# Reading side-chain substitutions in a minibinder against an SGNH hydrolase-type esterase

Target, an SGNH hydrolase-type esterase domain-containing protein: MAADLIDVYDQIVVRAQAHGIRVHGATLTPFGGNTGYDAPAREATRQTVNTWIRTSGRFDAVLDFDRVARDPQVPSRLLPAYDVGDHLHLSPAGYRALADSVPASVFRR

Starting minibinder, 71 residues: MKLVEPLFRLPFGAYVLMIVPIPVPPDEDPIDDPNFQVFIKGLKKILKDVNKENGDDDDPIIELIPSEIDL

Here is the predicted structure of the unmutated complex.
């Protein structure tokens, strides 16, 4: 699960960098509490992949959308304002917060 | 989970790729979610402002590359 996703990320990065394209990676937002999607294996995968995204050194910038969207008191869950109410799908305010968190320097140089 | 891969064209022929994982069930596509369009609009605004700094008045070019990954 996590290794397969990391391999896909790595292949995308390799292909893009071979063409001189800068690559930025975003972390996965939380989904704790969603009845059909939340599972211990999916949360373990999310944690593993997010750690790799943050620490791998493979990306020009890390876009830490997990940190932006999560509830700091219950980090496996979305902030209520960023949640449509099902603990999985982001509200308009949530997606706006993600976009607003992207530094303009990502697009410079 | 689906990967959405926006590709941005920058001045002087440069490109930037984002890899954006969206946790959703396999029968959903984030591109069809109206709320996701708020994210794309926000990114377009940032890129437009940066392009304007470089003297580029053209509309921002963002290509959304669909993911073929299942999780």
């Amino acid at each position: 699960m996590a290794a397969d996703l990391i391999d896909v990320y790595d292949q995308i990065v390799v292909r893009a960098q071979a063409h001189g394209i800068r690559v930025h990676g975003a972390t996965l937002t939380p989904f704790g509490g969603n009845t059909g999607y939340d599972a211990p294996a999916r949360e373990a995968t999310r944690q593993t992949v997010n750690t790799w995204i943050r620490t791998s050194g493979r990306f020009d910038a890390v876009l830490d959308f997990d940190r932006v969207a999560r509830d700091p008191q219950v980090p496996s869950r979305l902030l209520p304002a960023y949640d449509v109410g099902d603990h999985l799908h982001l509200s308009p305010a949530g997606y706006r917060a993600l976009a607003d968190s992207v530094p303009a320097s990502v697009f410079r140089r | 989970m689906k990967l959405v891969e926006p590709l941005f064209r920058l001045p002087f022929g440069a490109y930037v790729l984002m890899i954006v994982p969206i946790p959703v069930p396999p029968d959903e596509d984030p591109i069809d979610d109206p709320n996701f369009q708020v994210f794309i609009k926000g990114l377009k605004k940032i890129l437009k402002d940066v392009n304007k700094e470089n003297g580029d008045d053209d509309d921002p070019i963002i290509e959304l590359i669909p993911s073929e990954i299942d999780l």

The site is broad and mostly hydrophobic. The binder's second strand pairs with target residues R22 to A26, while its first strand lies against target L5, Y9, I12, I21 and F107. The binder's helix covers target P92, Y95 and A99 and continues toward F107 and R108.

All structures and effects here come from computation, and none has been measured experimentally. Each candidate is built on and compared with the baseline, the best design up to that point. Substitutions always refer to the binder.

## 1. V24->G and I61->T

With V24->G and I61->T, the modelled interface deteriorates. Loop residue V24 only grazes the target, and glycine gains a backbone hydrogen bond to target H89, but neighbouring binder P23 shifts from target F31 and Y37 to L88 and H89. Position 61, in the third strand, has no lasting contact either way. A looser loop or a less stable binder core could be responsible.

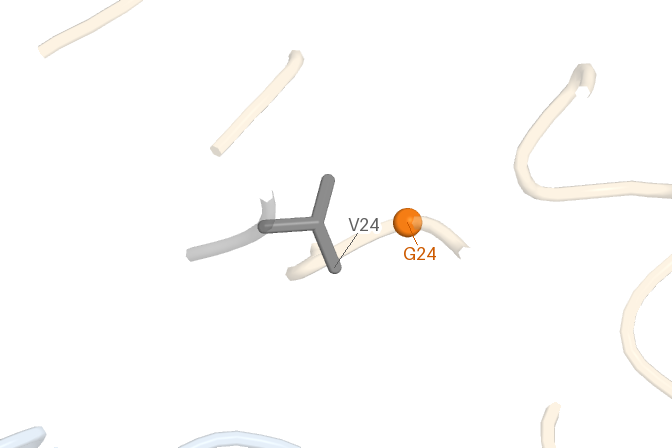
V24->G with the old binder laid onto the new pose, old side chain gray and new orange; no target residue, otherwise blue, is near enough to draw. In every panel, a dashed line is a polar contact in that particular model; a bond that most other predictions lack is treated as absent in the text.

## 2. P6->L and M18->I

P6->L with M18->I is predicted to bind more tightly and becomes the baseline. In the pairing strand, I18 keeps methionine's contact with target L63 and trades V102 and F107 for V106. Position 6 stays off the interface. Isoleucine suits a strand and proline generally does not, so either substitution could be helping.

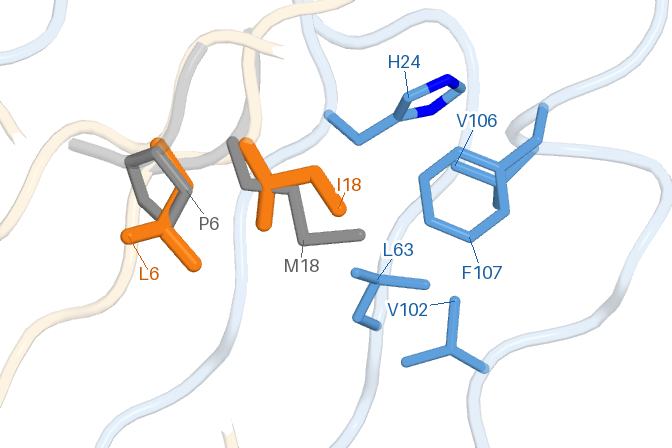
M18->I and P6->L, with target H24, L63, V102, V106 and F107.

## 3. V16->T

V16->T brings a predicted gain and is carried forward. Valine packs against target R22, H24 and F107. Threonine keeps the F107 contact and hydrogen-bonds to target H24 and the backbone of V106. It has nearly the shape of valine, so the likely benefit is a hydroxyl that satisfies nearby polar groups without needing extra room.

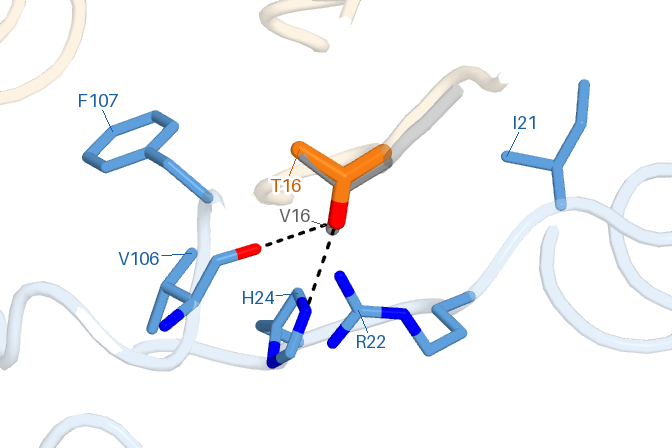
V16->T among target I21, R22, H24, V106 and F107.

## 4. F8->Y and F12->W

The predicted effect of F8->Y with F12->W is negative. In the binder's first hairpin, W12 packs against target R108 and R109, where phenylalanine only brushes R109. Strand residue 8, however, nearly loses target F107. That hydrophobic contact may be worth more than the new ones on flexible arginines.

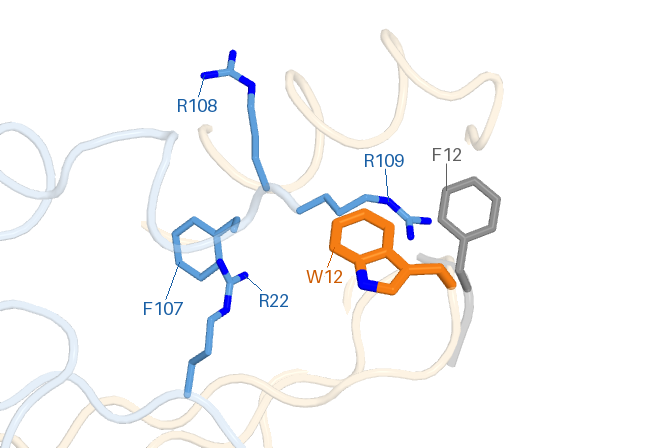
F12->W near target R22, F107, R108 and R109.

## 5. I19->F and F39->L

Combining I19->F and F39->L is predicted to impair binding. F19 preserves the strand's backbone hydrogen bonds and its contact with target Y9, but exchanges I12 and V23 for F59. In the helix, L39 meets the same target residues as phenylalanine: F65, Y95, L98 and A99. The new ring may crowd one pocket, or the leucine may underfill the other.

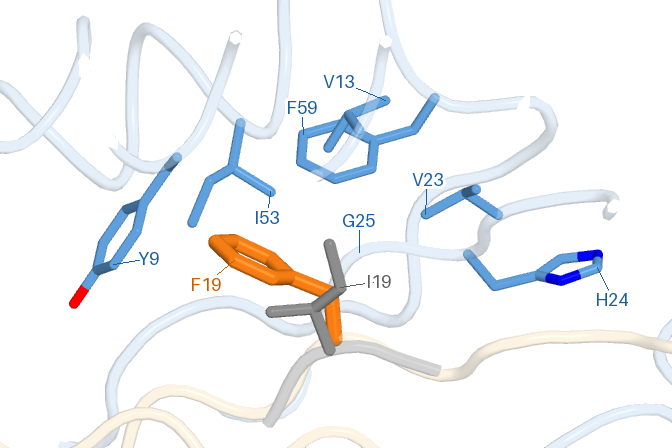
I19->F with target Y9, V13, V23 and F59.

## 6. I46->V

I46->V gives a predicted loss. Both side chains reach from the helix to target A104 and F107, so the missing methyl group plausibly leaves looser packing. The binder's terminal L71 also loses target L28, F31 and Y37, a distant change with no obvious local cause.

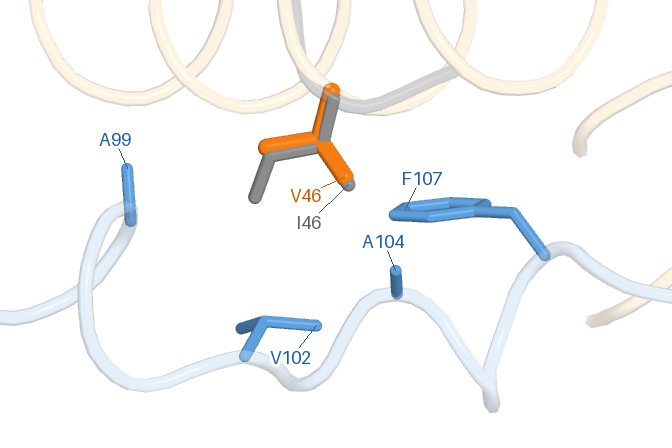
I46->V facing target A99, V102, A104 and F107.

## 7. I18->N and E28->Y

The modelled interface deteriorates sharply with I18->N and E28->Y. N18 hydrogen-bonds to target H24 and keeps L63 but loses V106, and binder T16 loses its bond to the V106 backbone. In the loop, Y28 replaces a hydrogen bond to target H89 with packing. Putting an amide in a hydrophobic spot is probably costly, though the loop change may contribute too.

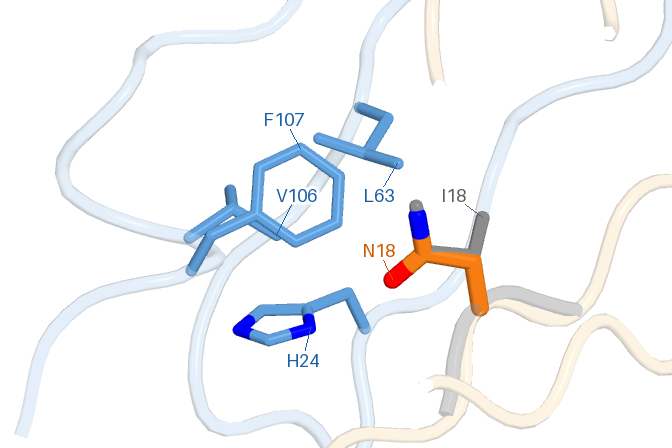
I18->N beside target H24, L63, V106 and F107.

## 8. I19->F and L43->I

This candidate, I19->F plus L43->I, is predicted to bind much more weakly. F19 now keeps target Y9, I12 and V23 and adds F59, while helix residue 43 retains A99, V102 and F107. As in candidate 5, binder E5 loses target I12 and T16 loses its bond to V106. The repetition suggests that the ring displaces the strands, but the contacts do not explain the larger penalty.

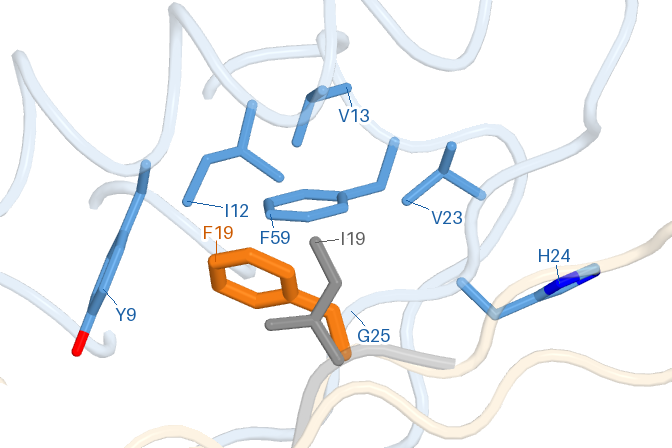
I19->F with target Y9, I12, V23 and F59.

## 9. I19->V and I46->R

Pairing I19->V with I46->R has a negative predicted effect. The shorter V19 no longer reaches target V23. R46 keeps target F107 and hydrogen-bonds to the backbone of V102, but gives up A104. Each substitution sacrifices a nonpolar contact, and the new bond apparently does not compensate.

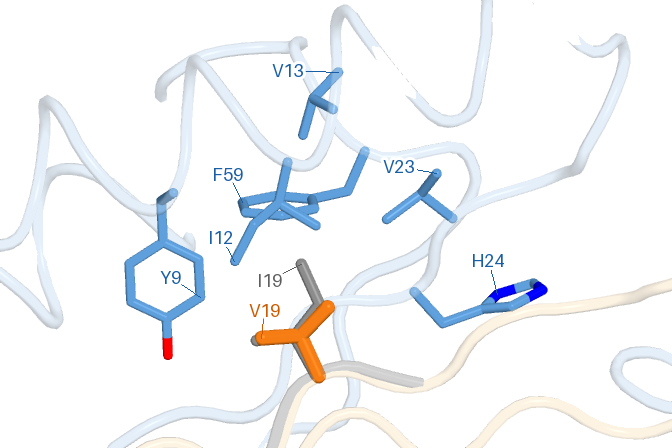
I19->V with target Y9, I12, V13 and V23.

## 10. V50->D

V50->D is predicted to impair binding. Aspartate, late in the helix, touches target A104 and forms a salt bridge with R108, but loses valine's packing on F107. Meanwhile binder E53 loses its own bridge to R108. The ion pair has merely moved, seemingly at the price of a hydrophobic contact.

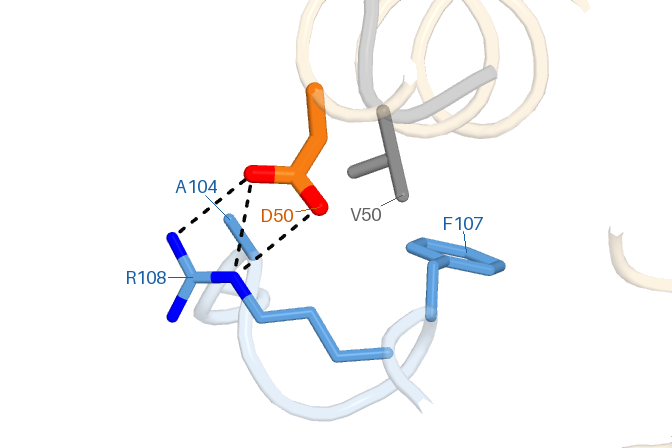
V50->D next to target A104, F107 and R108.

## 11. I18->V and F39->Y

A large predicted loss follows I18->V with F39->Y. V18 keeps target L63 but loses H24 and V106. Y39 has the same neighbours as phenylalanine, yet brings a hydroxyl into the largely nonpolar pocket at target F65 and L98. A gap at 18, an unsatisfied hydroxyl at 39, or both could account for this.

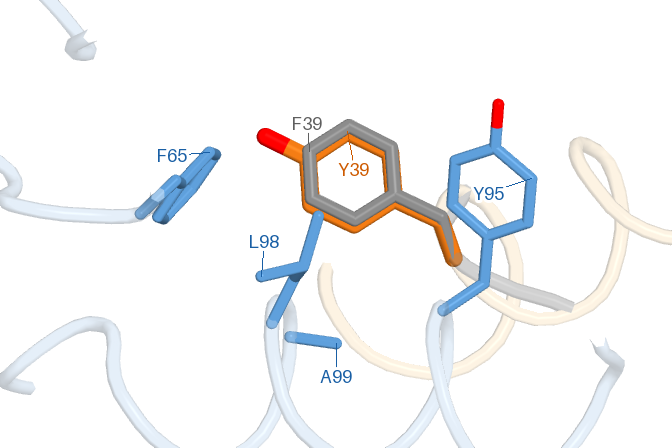
F39->Y against target F65, Y95, L98 and A99.

## 12. F12->D and P30->I

With F12->D and P30->I, the modelled interface improves, and both enter the baseline. D12 turns a glancing contact with target R109 into packing and a salt bridge. I30, in a loop, only skims target Y95, where proline has no lasting contact. Charge pairing at the rim is an attractive explanation, since no substantial packing is surrendered at 12, but neither substitution is tested alone.

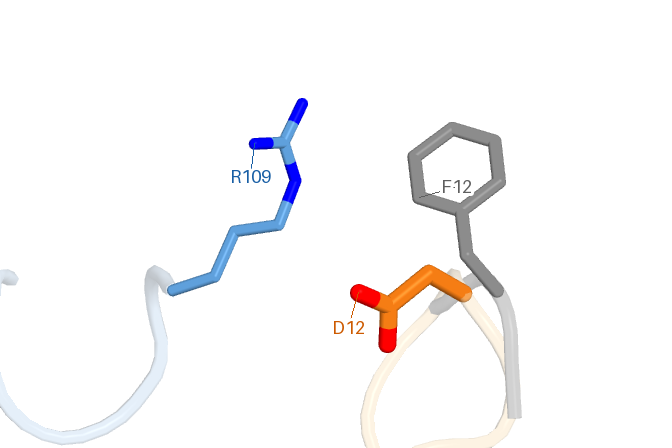
F12->D with target R109.

## 13. F39->M and G42->I

F39->M with G42->I leaves predicted binding essentially unchanged, and the baseline stays. M39 holds target Y95 and A99 but loses F65 and L98. One helical turn along, I42 packs on target R96 and A99, where glycine hardly makes contact. The two effects may cancel.

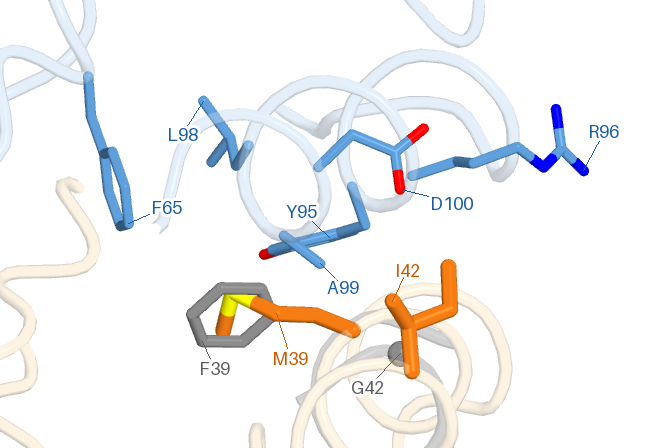
F39->M and G42->I with target F65, Y95, R96, L98 and A99.

## 14. L17->Y and L43->I

The L17->Y, L43->I candidate is predicted to bind more weakly. Y17 maintains the strand pairing and the contact with target V23, adding A16 and I21. I43 keeps target A99 and V102 and adds F107, while binder V38 loses target Y95. The mostly richer contacts do not explain the result. Both L43->I candidates fare poorly, perhaps because a β-branched residue suits a helix less well.

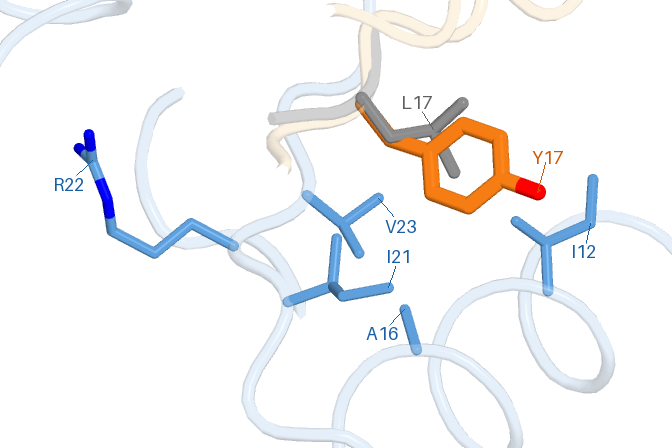
L17->Y near target I12, A16, I21 and V23.

## 15. E5->Y

E5->Y alone makes the modelled interface deteriorate substantially. Either side chain packs from the first strand onto target I12, but with tyrosine, binder T16 and L17 lose hydrogen bonds to target V106 and H24, respectively. The ring may shift the hairpin. Glutamate might also complement the nearby target R15, although no steady salt bridge appears.

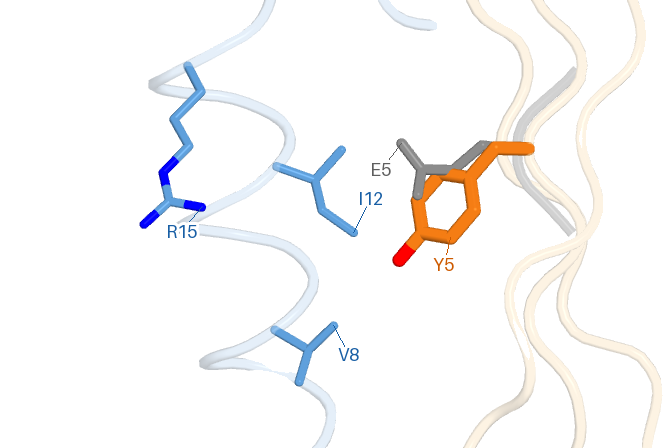
E5->Y with target V8, I12 and R15.

## 16. V50->I

The predicted effect of V50->I is neutral, so valine remains. Isoleucine keeps target F107 and adds A104 and R108. Together with candidate 10, this suggests that staying hydrophobic matters more here than adding bulk.

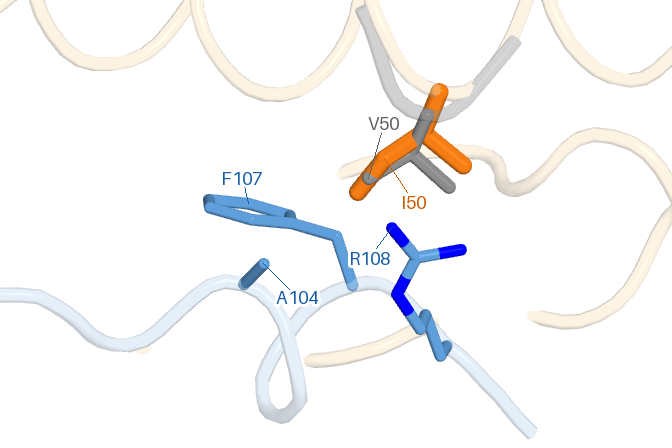
V50->I facing target A104, F107 and R108.

## 17. L7->Y and F36->N

L7->Y together with F36->N is predicted to impair binding severely. Y7 rests on target I21 just as leucine does. Early in the helix, N36 all but loses phenylalanine's contact with target Y95, and adjacent binder N35 loses target S91. The missing aromatic packing is the more visible suspect, though Y7 cannot be excluded.

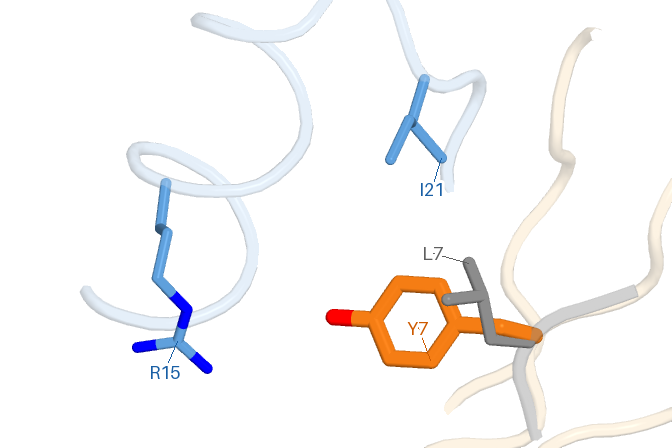
L7->Y beside target R15 and I21.

## 18. L10->M and I19->Y

For L10->M with I19->Y, the result is a predicted loss. M10, in the first strand, keeps target F107 and adds R108. Y19 retains isoleucine's partners and adds target V13, but binder E5, L7 and T16 lose their links to target I12, I21 and V106, respectively. This echoes the phenylalanine candidates and again hints that a ring at 19 pushes its neighbours out of place.

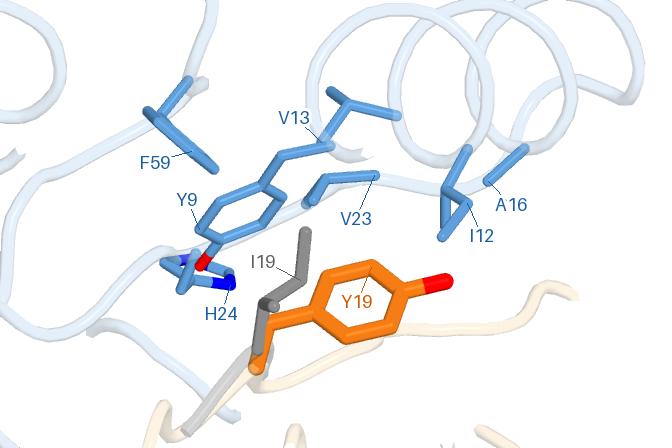
I19->Y among target Y9, I12, V13, V23 and F59.

## 19. T16->I and P21->F

The modelled interface deteriorates with T16->I and P21->F. I16 packs on target R22 and F107 but cannot make threonine's hydrogen bonds to H24 and V106. At the end of the same strand, F21 keeps target L28 and trades A26 for L5, V8 and Y9, while binder L3 loses Y9. Losing the hydroxyl probably hurts, in line with candidate 3, though F21 may share the cost.

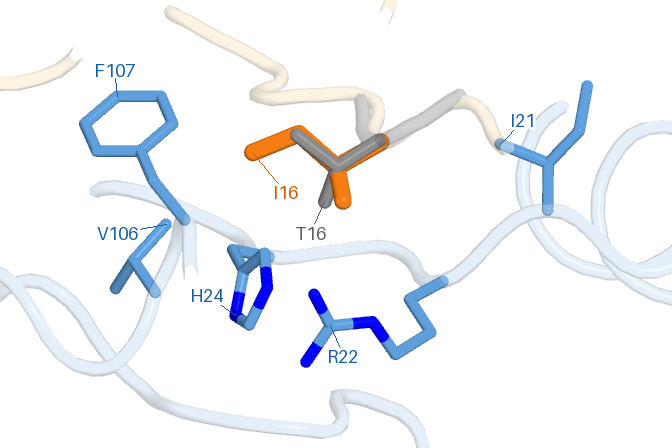
T16->I with target I21, R22, H24, V106 and F107.

## What the target wants from a binder

The best design is candidate 12, which carries P6->L, F12->D, V16->T, M18->I and P30->I. Its interface is modelled with confidence, and it is predicted to bind much more tightly than the starting design.

Final sequence: MKLVELLFRLPDGAYTLIIVPIPVPPDEDIIDDPNFQVFIKGLKKILKDVNKENGDDDDPIIELIPSEIDL

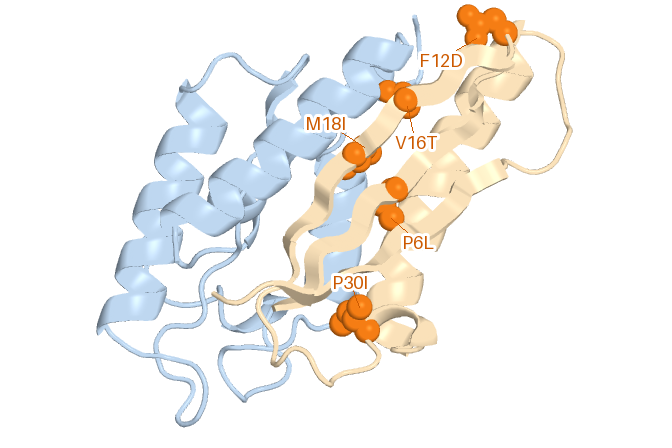
The final complex, with the target pale blue, the binder pale orange and side chains that differ from the start as orange spheres.

The predictions favor a binder strand that pairs through positions 17 and 19 with target R22, H24 and A26. Along it, they favor a small hydroxyl at 16, leucine at 17 and isoleucine at 18 and 19. Only the preference at 16 is isolated by a single substitution.

On the helix, they favor hydrophobic side chains: F36 on target Y95, F39 toward target F65 and L98, leucine at 43, and isoleucine at 46 with valine or isoleucine at 50 against target F107. Binder F8, L10 and L47 also surround that ring. Methionine at 39 is tolerated when accompanied by I42. Acidic residues fit the rim, with binder D12 and E53 meeting target R109 and R108, and glutamate is preferred over tyrosine at 5.

The models argue against aromatic rings at 5 and 19, shorter side chains at 18, 19 and 46, and polar replacements at 18, 36, 46 and 50, although much of that evidence comes from paired substitutions. On this target, an added contact seldom brings a predicted gain when it disturbs existing packing or hydrogen bonds.